Lecture notes: a nanobody against a methylmalonyl-CoA epimerase

A leucine on an open loop, followed directly by two glycines, is the most distinctive feature of this site: a greasy side chain in a stretch with little else to cover it. The loop belongs to a protein annotated as methylmalonyl-CoA epimerase/lactoylglutathione lyase, possibly one domain of it. The binder is a nanobody, and we follow it through a series of substitutions, each made on the best design so far, which we call the incumbent. Every structure and every binding effect here comes from computation; none was measured in the laboratory.

Target sequence: MEIDHVAIAVRDVEAAAKDYGRALGIEKIEYETVEGEGVRLAILRLGDARIELMQPTGDASPIAKFLEKRGEGLHHIALRTKDIDGEVSRMEGCGINFLGGIRGGSEGTRVTFIHPRSLHGVLAELCTTPSS
Starting nanobody: QVQLQESGGGLEQPGGSLRLSCATSGVFSIPLAMGWYRQAPGKQRELVATFINGKSAKYADFVEGRFTISRDNAKNTVYLQMNGLRPEDTAVYYCHANLFNIMDLDEGDYWGQGTQVTVSS

A model of the two together, with the target as the first chain:
């Protein structure tokens, strides 16, 4: 199991990307808007993992609600695995609580979420590698 | 916003059947629990049947095997098949969901507006 990405909610994705890039020595920053989620992303790659800075595209974005209640900061950690069914079974045996079952994600991925109560307030996503 | 839409209530004779349905319209919401409660006049709202987070359904004792809860995850819908109806099943039936929103990290309880089930004597 490996870290796939860390997602961080921010108010100004361009300003935050500049600060993270300076702090981490990363010059190449990719930008993307995910209209279905109401989010503008800045993506900073660290080896096979990435940091995703998430800005709301407007007041209706669910990330705007996150920012209003919690401020800027960590939103979730995503962990990728080759055997999501096996990892879920093992984790449930250790007393980890999931937010529902495994569901379909983008590009043929399968995903599920660990309830933040199991991880000291941190939302964790388990995912598989995208097809092709 | 999250909305729960119930349907399928109505008038039936003793021994008859009804099928209730409830669909959620919430985006980014994951049901931690979803099912049915009922409230007869002058009584408190009581559990009928519920799914909890991918586990087997839980039923109240008074169901006595007459009702079956089921779900269609593709439609975000739960159903209550009610067989062997009795006059004492007369109540307003409410859909209930405990939903977690993975984008704003809020968890909450949501209730439908209720559907009347009436079993004549």
């Amino acid at each position: 199991m490996e870290i796939d990405h860390v997602a961080i909610a921010v108010r100004d994705v361009e300003a935050a990307a500049k600060d993270y890039g300076r702090a981490l020595g990363i010059e190449k920053i990719e930008y993307e808007t995910v209209e279905g989620e109401g989010v503008r992303l800045a993506i900073l790659r660290l080896g096979d993992a990435r940091i995703e800075l998430m800005q709301p595209t407007g007041d209706a974005s669910p990330i705007a609600k996150f920012l209003e209640k919690r401020g800027e900061g960590l939103h979730h950690i995503a962990l990728r695995t080759k055997d999501i069914d096996g990892e879920v079974s093992r984790m449930e045996g250790c007393g980890i609580n999931f937010l529902g079952g495994i569901r379909g994600g983008s590009e043929g991925t399968r995903v599920t979420f660990i309830h933040p109560r199991s991880l000291h307030g941190v939302l964790a996503e388990l995912c598989t590698t995208p097809s092709s | 916003q999250v909305q729960l839409q119930e349907s399928g209530g109505g008038l039936e004779q003793p021994g008859g059947s009804l099928r209730l349905s409830c669909a959620t319209s919430g985006v980014f919401s994951i049901p931690l629990a979803m099912g049915w409660y009922r409230q007869a006049p002058g009584k408190q709202r009581e559990l009928v049947a519920t799914f909890i987070n991918g586990k087997s359904a839980k039923y109240a004792d008074f169901v006595e095997g007459r009702f079956t809860i089921s779900r269609d995850n593709a439609k975000n819908t739960v159903y209550l098949q009610m067989n062997g109806l009795r006059p004492e099943d007369t109540a307003v039936y409410y859909c209930h969901a405990n939903l977690f929103n993975i984008m704003d990290l809020d968890e909450g309880d949501y209730w439908g507006q209720g559907t009347q089930v009436t079993v004549s004597s």

Residues are numbered sequentially along each chain. The leucine is the target's L99, in the loop from I96 to G101. Around it lie F113 and R103 on strands, H115 on a loop, and a helix carrying P62, I63, K65, F66, K69 and R70. In the starting model, the binder's I30 and L32 (CDR1) and F100 (CDR3) all rest against L99. N53 (CDR2) reaches the loop's backbone, and the rest of CDR3 runs along the helix and F113.

The first design carries D106M/E107D, two neighbouring substitutions in CDR3. It is predicted to strongly destabilize the complex, so the incumbent stays. In the incumbent, D106 forms a salt bridge with the target's K69, and E107 hydrogen-bonds to H115. With both changed, the model no longer settles on a dependable placement. Methionine has no charge to offer K69, which may be part of the reason, but the pair cannot be separated.

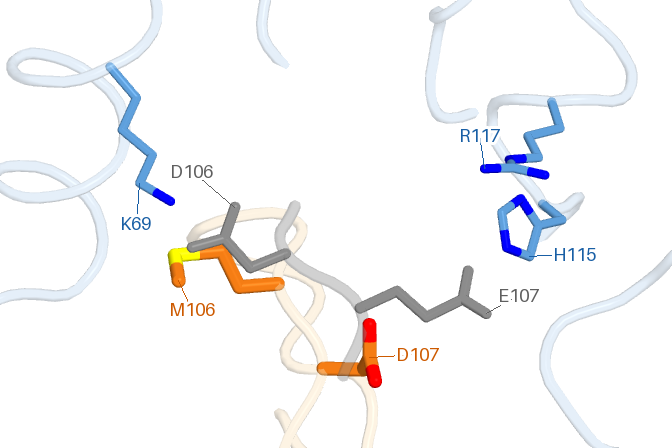
Binder substitutions D106M and E107D, with the old side chains in gray, the new ones in orange and the target's K69, H115 and R117 in blue. Here and below, any dashes link polar atoms that lie close in one sampled model; only those that persist from model to model count as bonds in the text.

Next comes M103H alone, also in CDR3. It is predicted to destabilize the complex, and the incumbent is kept. M103 lies against the target's P62 and I63, while its backbone hydrogen-bonds to H75. Histidine keeps the backbone bond and the contact with P62, but trades I63 for E37. A plausible reason is that histidine is more polar than methionine and suits this greasy patch less well.

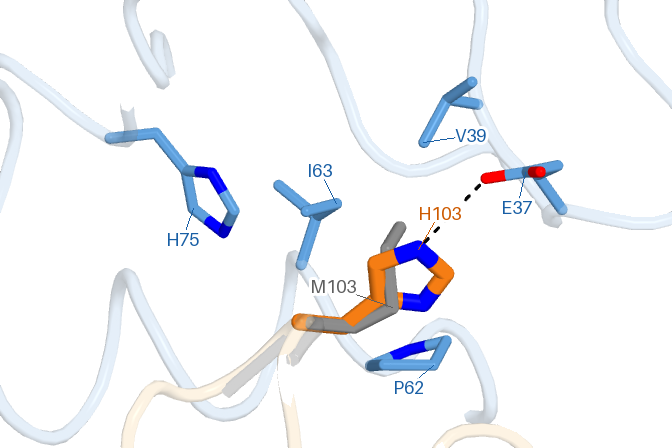
Binder substitution M103H beside the target's E37, V39, P62, I63 and H75.

The following design pairs N53Q in CDR2 with I102M in CDR3. It is predicted to strongly destabilize the complex, and the incumbent does not change. The N53 side chain hydrogen-bonds to the backbone of the target's F98 and G100, and I102 sits against F113. Neither new residue has a reliable placement. Both replacements are chemically similar to the originals but longer, so a problem of fit is possible; which one matters is unknown.

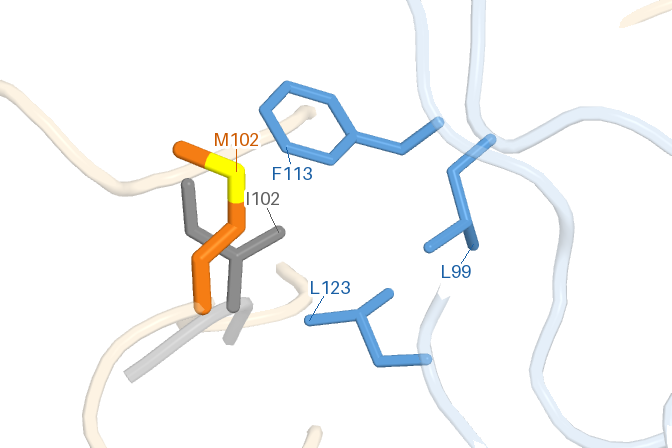
Binder substitution I102M near the target's L99, F113 and L123.

I30V/I102F changes one residue in CDR1 and one in CDR3. The pair is predicted to destabilize the complex, so it is not carried forward. F102 still packs against the target's F113. V30, however, keeps only L99 of the three residues I30 touches, losing R103 and F113, and the binder's L32 also loses L99. Valine is smaller than isoleucine, which may explain the thinner contact, though the two substitutions were made together.

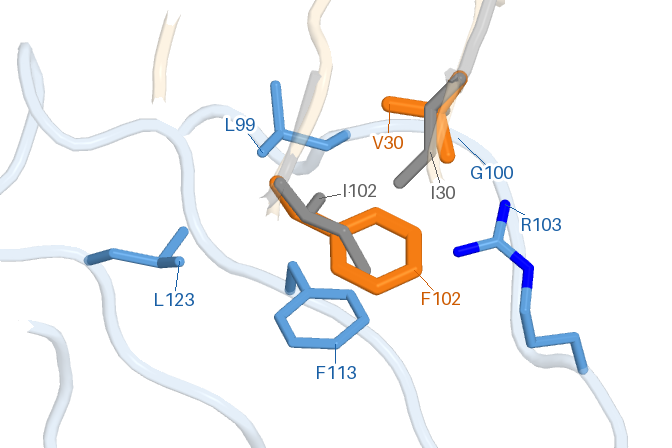
Binder substitutions I30V and I102F around the target's L99, G100, R103, F113 and L123.

L105N is a single substitution in CDR3. It is predicted to strongly destabilize the complex, and the incumbent remains. L105 nestles among the target's F66, R70 and L123, and its backbone hydrogen-bonds to R70. With asparagine there, no trustworthy placement emerges. The likely reason is polarity: asparagine is a poor match for the greasy surfaces of F66 and L123.

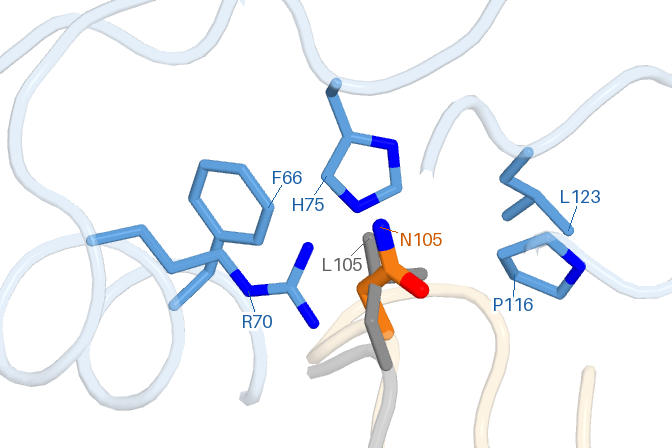
Binder substitution L105N by the target's F66, R70, H75, P116 and L123.

Now F100P/D104N, both in CDR3. This design is predicted to strongly destabilize the complex and is set aside. F100 covers the target's L99 and P116, whereas D104 only grazes P62, K65, F66 and R70. The model places neither replacement with confidence. Proline lacks the broad aromatic ring that F100 lays on L99, which may well contribute, but the share owed to D104N is unresolved.

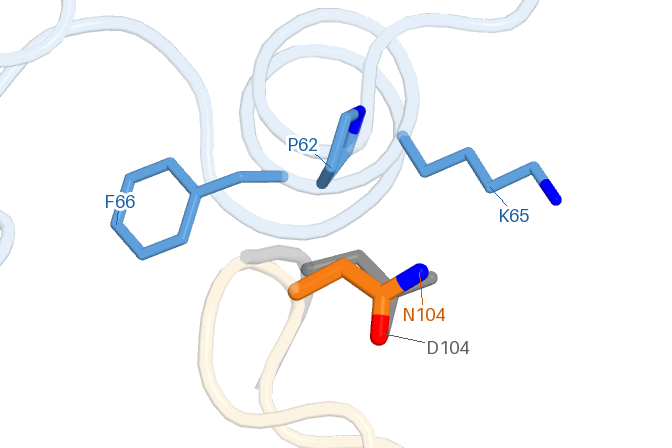
Binder substitution D104N near the target's P62, K65 and F66.

L32Y/D104T joins a CDR1 substitution to one in CDR3. The design is predicted to stabilize the complex and becomes the new incumbent. L32 touches only the target's L99; Y32 touches N97, L99 and H115. T104 now packs on P62 and K65, which D104 merely grazed, while D106 loses its packing on K69. The larger tyrosine plausibly reaches more of the loop, but the gain belongs to the pair.

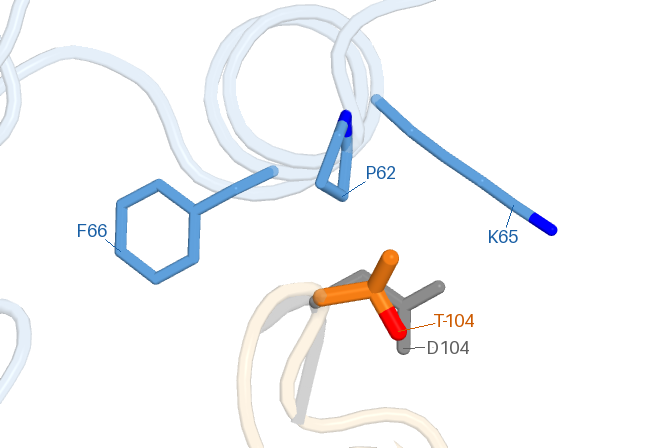
Binder substitution D104T beside the target's P62, K65 and F66.

On this new incumbent, N98R and I102T are both placed in CDR3. The design is predicted to strongly destabilize the complex, and the incumbent holds. N98 has no steady contact with the target, while I102 packs against F113. The variant has no dependable placement. Threonine is smaller and more polar than isoleucine, so a weaker hold on F113 is a reasonable suspicion, though N98R is not cleared.

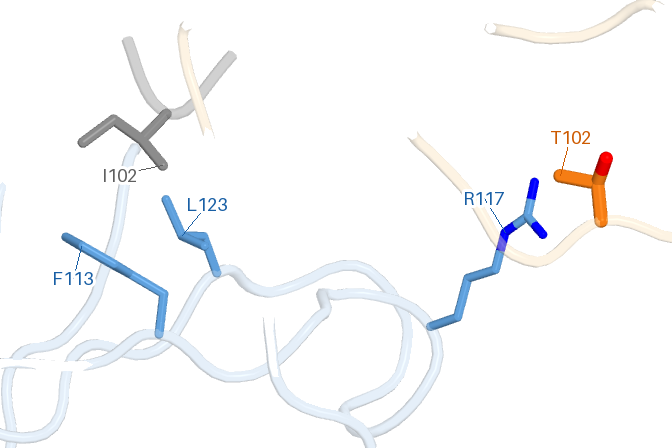
Binder substitution I102T laid onto the earlier design's pose, with the target's F113, R117 and L123.

N53R/E107Y reaches into CDR2 and CDR3 at once. It is predicted to strongly destabilize the complex and is not adopted. R53 keeps packing on the target's G100 but loses F98 and the hydrogen bonds to the loop backbone. Y107 still hydrogen-bonds to H115, yet the salt bridge between E107 and R117 is gone. Loss of that negative charge is one likely cost, though the two substitutions cannot be told apart.

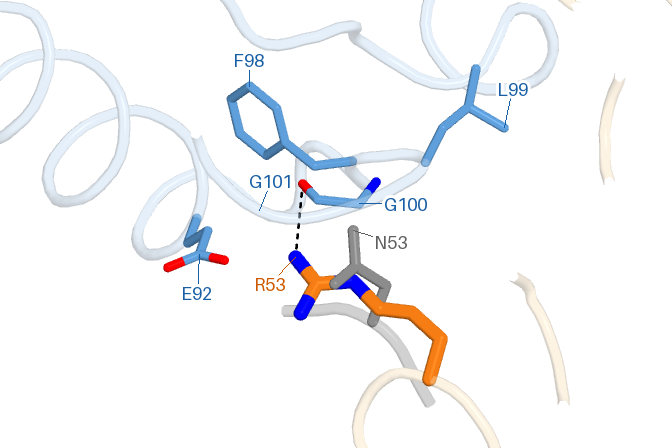
Binder substitution N53R around the target's E92, F98, L99, G100 and G101.

I102T returns, this time by itself. It is predicted to strongly destabilize the complex, and the incumbent stays in place. Again the model finds no placement to trust. So this substitution is enough to cause a large predicted loss without N98R, and the same inference applies: threonine offers F113 less greasy surface than isoleucine does.

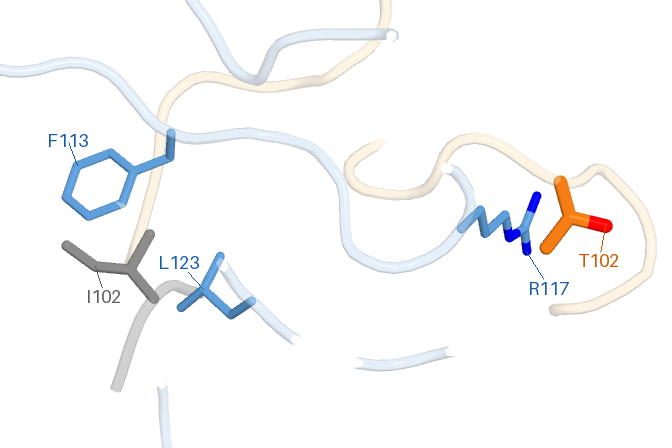
Binder substitution I102T alone, laid onto the earlier design's pose, with the target's F113, R117 and L123.

Y32V in CDR1 is combined with G108D in CDR3. The design is predicted to leave the stability of the complex about unchanged, so the incumbent is retained. V32 keeps the target's H115 but gives up N97 and L99, and the binder's N53 loses its hydrogen bond to the backbone of F98. Neither G108 nor D108 has a steady contact. The contacts suggest a loss and do not explain the level result.

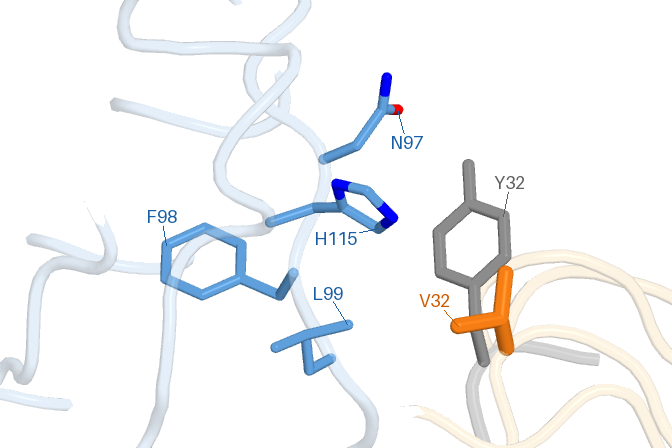
Binder substitution Y32V near the target's N97, F98, L99 and H115.

I30F/Y32H alters two CDR1 positions. Its predicted effect on the stability of the complex is close to nil, and the incumbent is kept. F30 holds the target's L99 and R103 but lets go of F113. H32 keeps only H115, while the binder's P31 picks up G100. Gains and losses may roughly offset each other, with the aromatic F30 still covering L99.

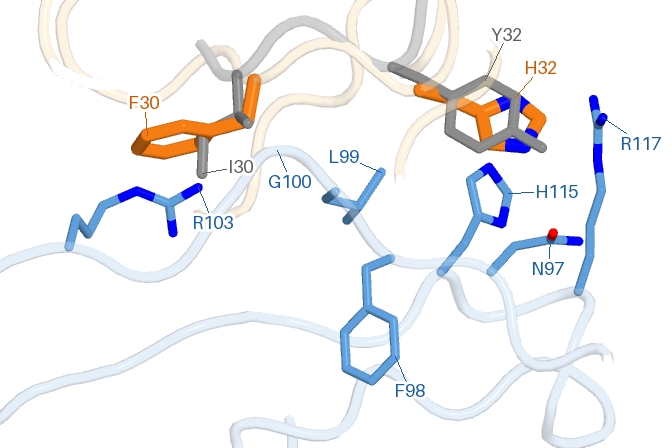
Binder substitutions I30F and Y32H around the target's N97, F98, L99, G100, R103, H115 and R117.

Y32H appears again, now with T104R in CDR3. The design is predicted to destabilize the complex, leaving the incumbent as it was. The whole binder shifts: H32 has no steady contact, F28 leaves the target's E37 and P62, I30 leaves L99, and the binder's Q1 moves in on G36 and E37. R104 still packs on P62 and K65. Placing a positive charge beside the positively charged K65 is a plausible cause, but not an isolated one.

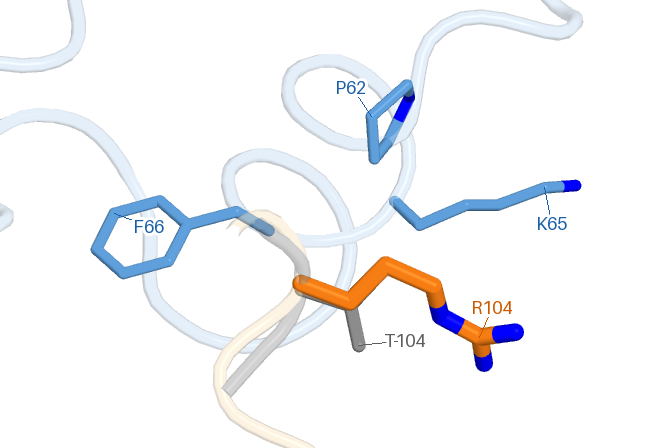
Binder substitution T104R beside the target's P62, K65 and F66.

I30Y/N53Y puts a tyrosine in CDR1 and another in CDR2. The design is predicted to stabilize the complex and takes over as incumbent. Y30 keeps the target's L99 and R103, though not F113. Y53 gives up the side-chain hydrogen bonds of N53, but packs on F98, G100 and G101 and bonds to F98 backbone to backbone. Broad aromatic rings probably suit this loop of phenylalanine and glycines; how the two share the gain is unknown.

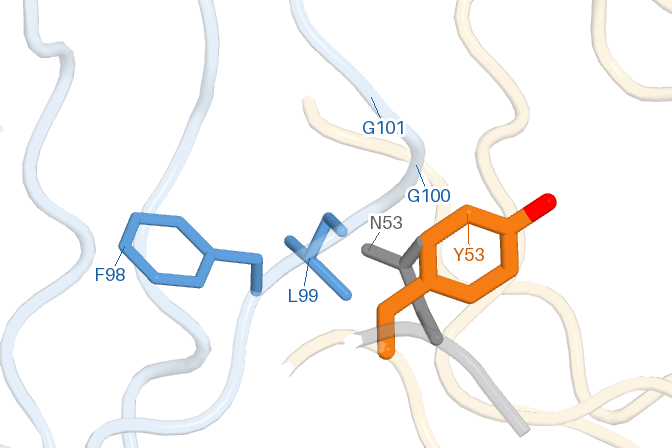
Binder substitution N53Y against the target's F98, L99, G100 and G101.

K55E stands alone in CDR2. It is predicted to stabilize the complex and becomes the incumbent. K55 only brushes the target's G95 and N97, whereas E55 hydrogen-bonds to N97. Nearby, the binder's I52 now packs on N97, and the backbone of Y53 hydrogen-bonds to it as well. The new polar contact with N97 is the likeliest reason.

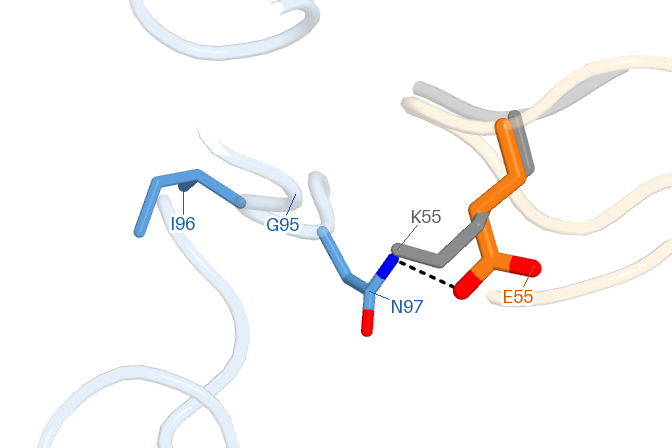
Binder substitution K55E near the target's G95, I96 and N97.

This last design is the best overall, and is predicted to be far more stable in complex than the starting one. It differs from the start by I30Y, L32Y, N53Y, K55E and D104T.

Final nanobody: QVQLQESGGGLEQPGGSLRLSCATSGVFSYPYAMGWYRQAPGKQRELVATFIYGESAKYADFVEGRFTISRDNAKNTVYLQMNGLRPEDTAVYYCHANLFNIMTLDEGDYWGQGTQVTVSS

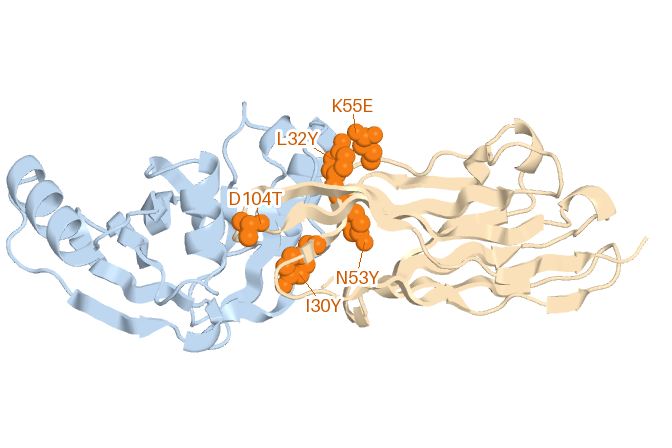
The whole final complex, with the target in pale blue, the binder in pale orange and the side chains that differ from the start as orange spheres.

What does this target want from a binder? The predictions favor a greasy CDR3 core: L105 against the target's F66 and L123, I102 against F113, and M103 on P62 and I63. At these three positions, single substitutions to something more polar all lose, so polar replacements are best avoided. Methionine and phenylalanine at 102 also appear in losing designs, but only alongside other changes. F100, over L99 and P116, seems worth keeping, though its one replacement, proline, was tried in a pair.

Around the L99 loop, the predictions favor aromatic side chains at binder positions 30 and 53, with glutamate at 55 to meet N97; only the glutamate is supported on its own. Position 32 looks tolerant: tyrosine arrives in an improved pair, yet valine and histidine can replace it in pairs that come out level. At 104, a small uncharged threonine is compatible with the best design, while arginine beside K65 looks risky. Finally, the acids D106 and E107 face K69, H115 and R117, and keeping both is the cautious choice, since every design that alters them loses, though never through a single substitution.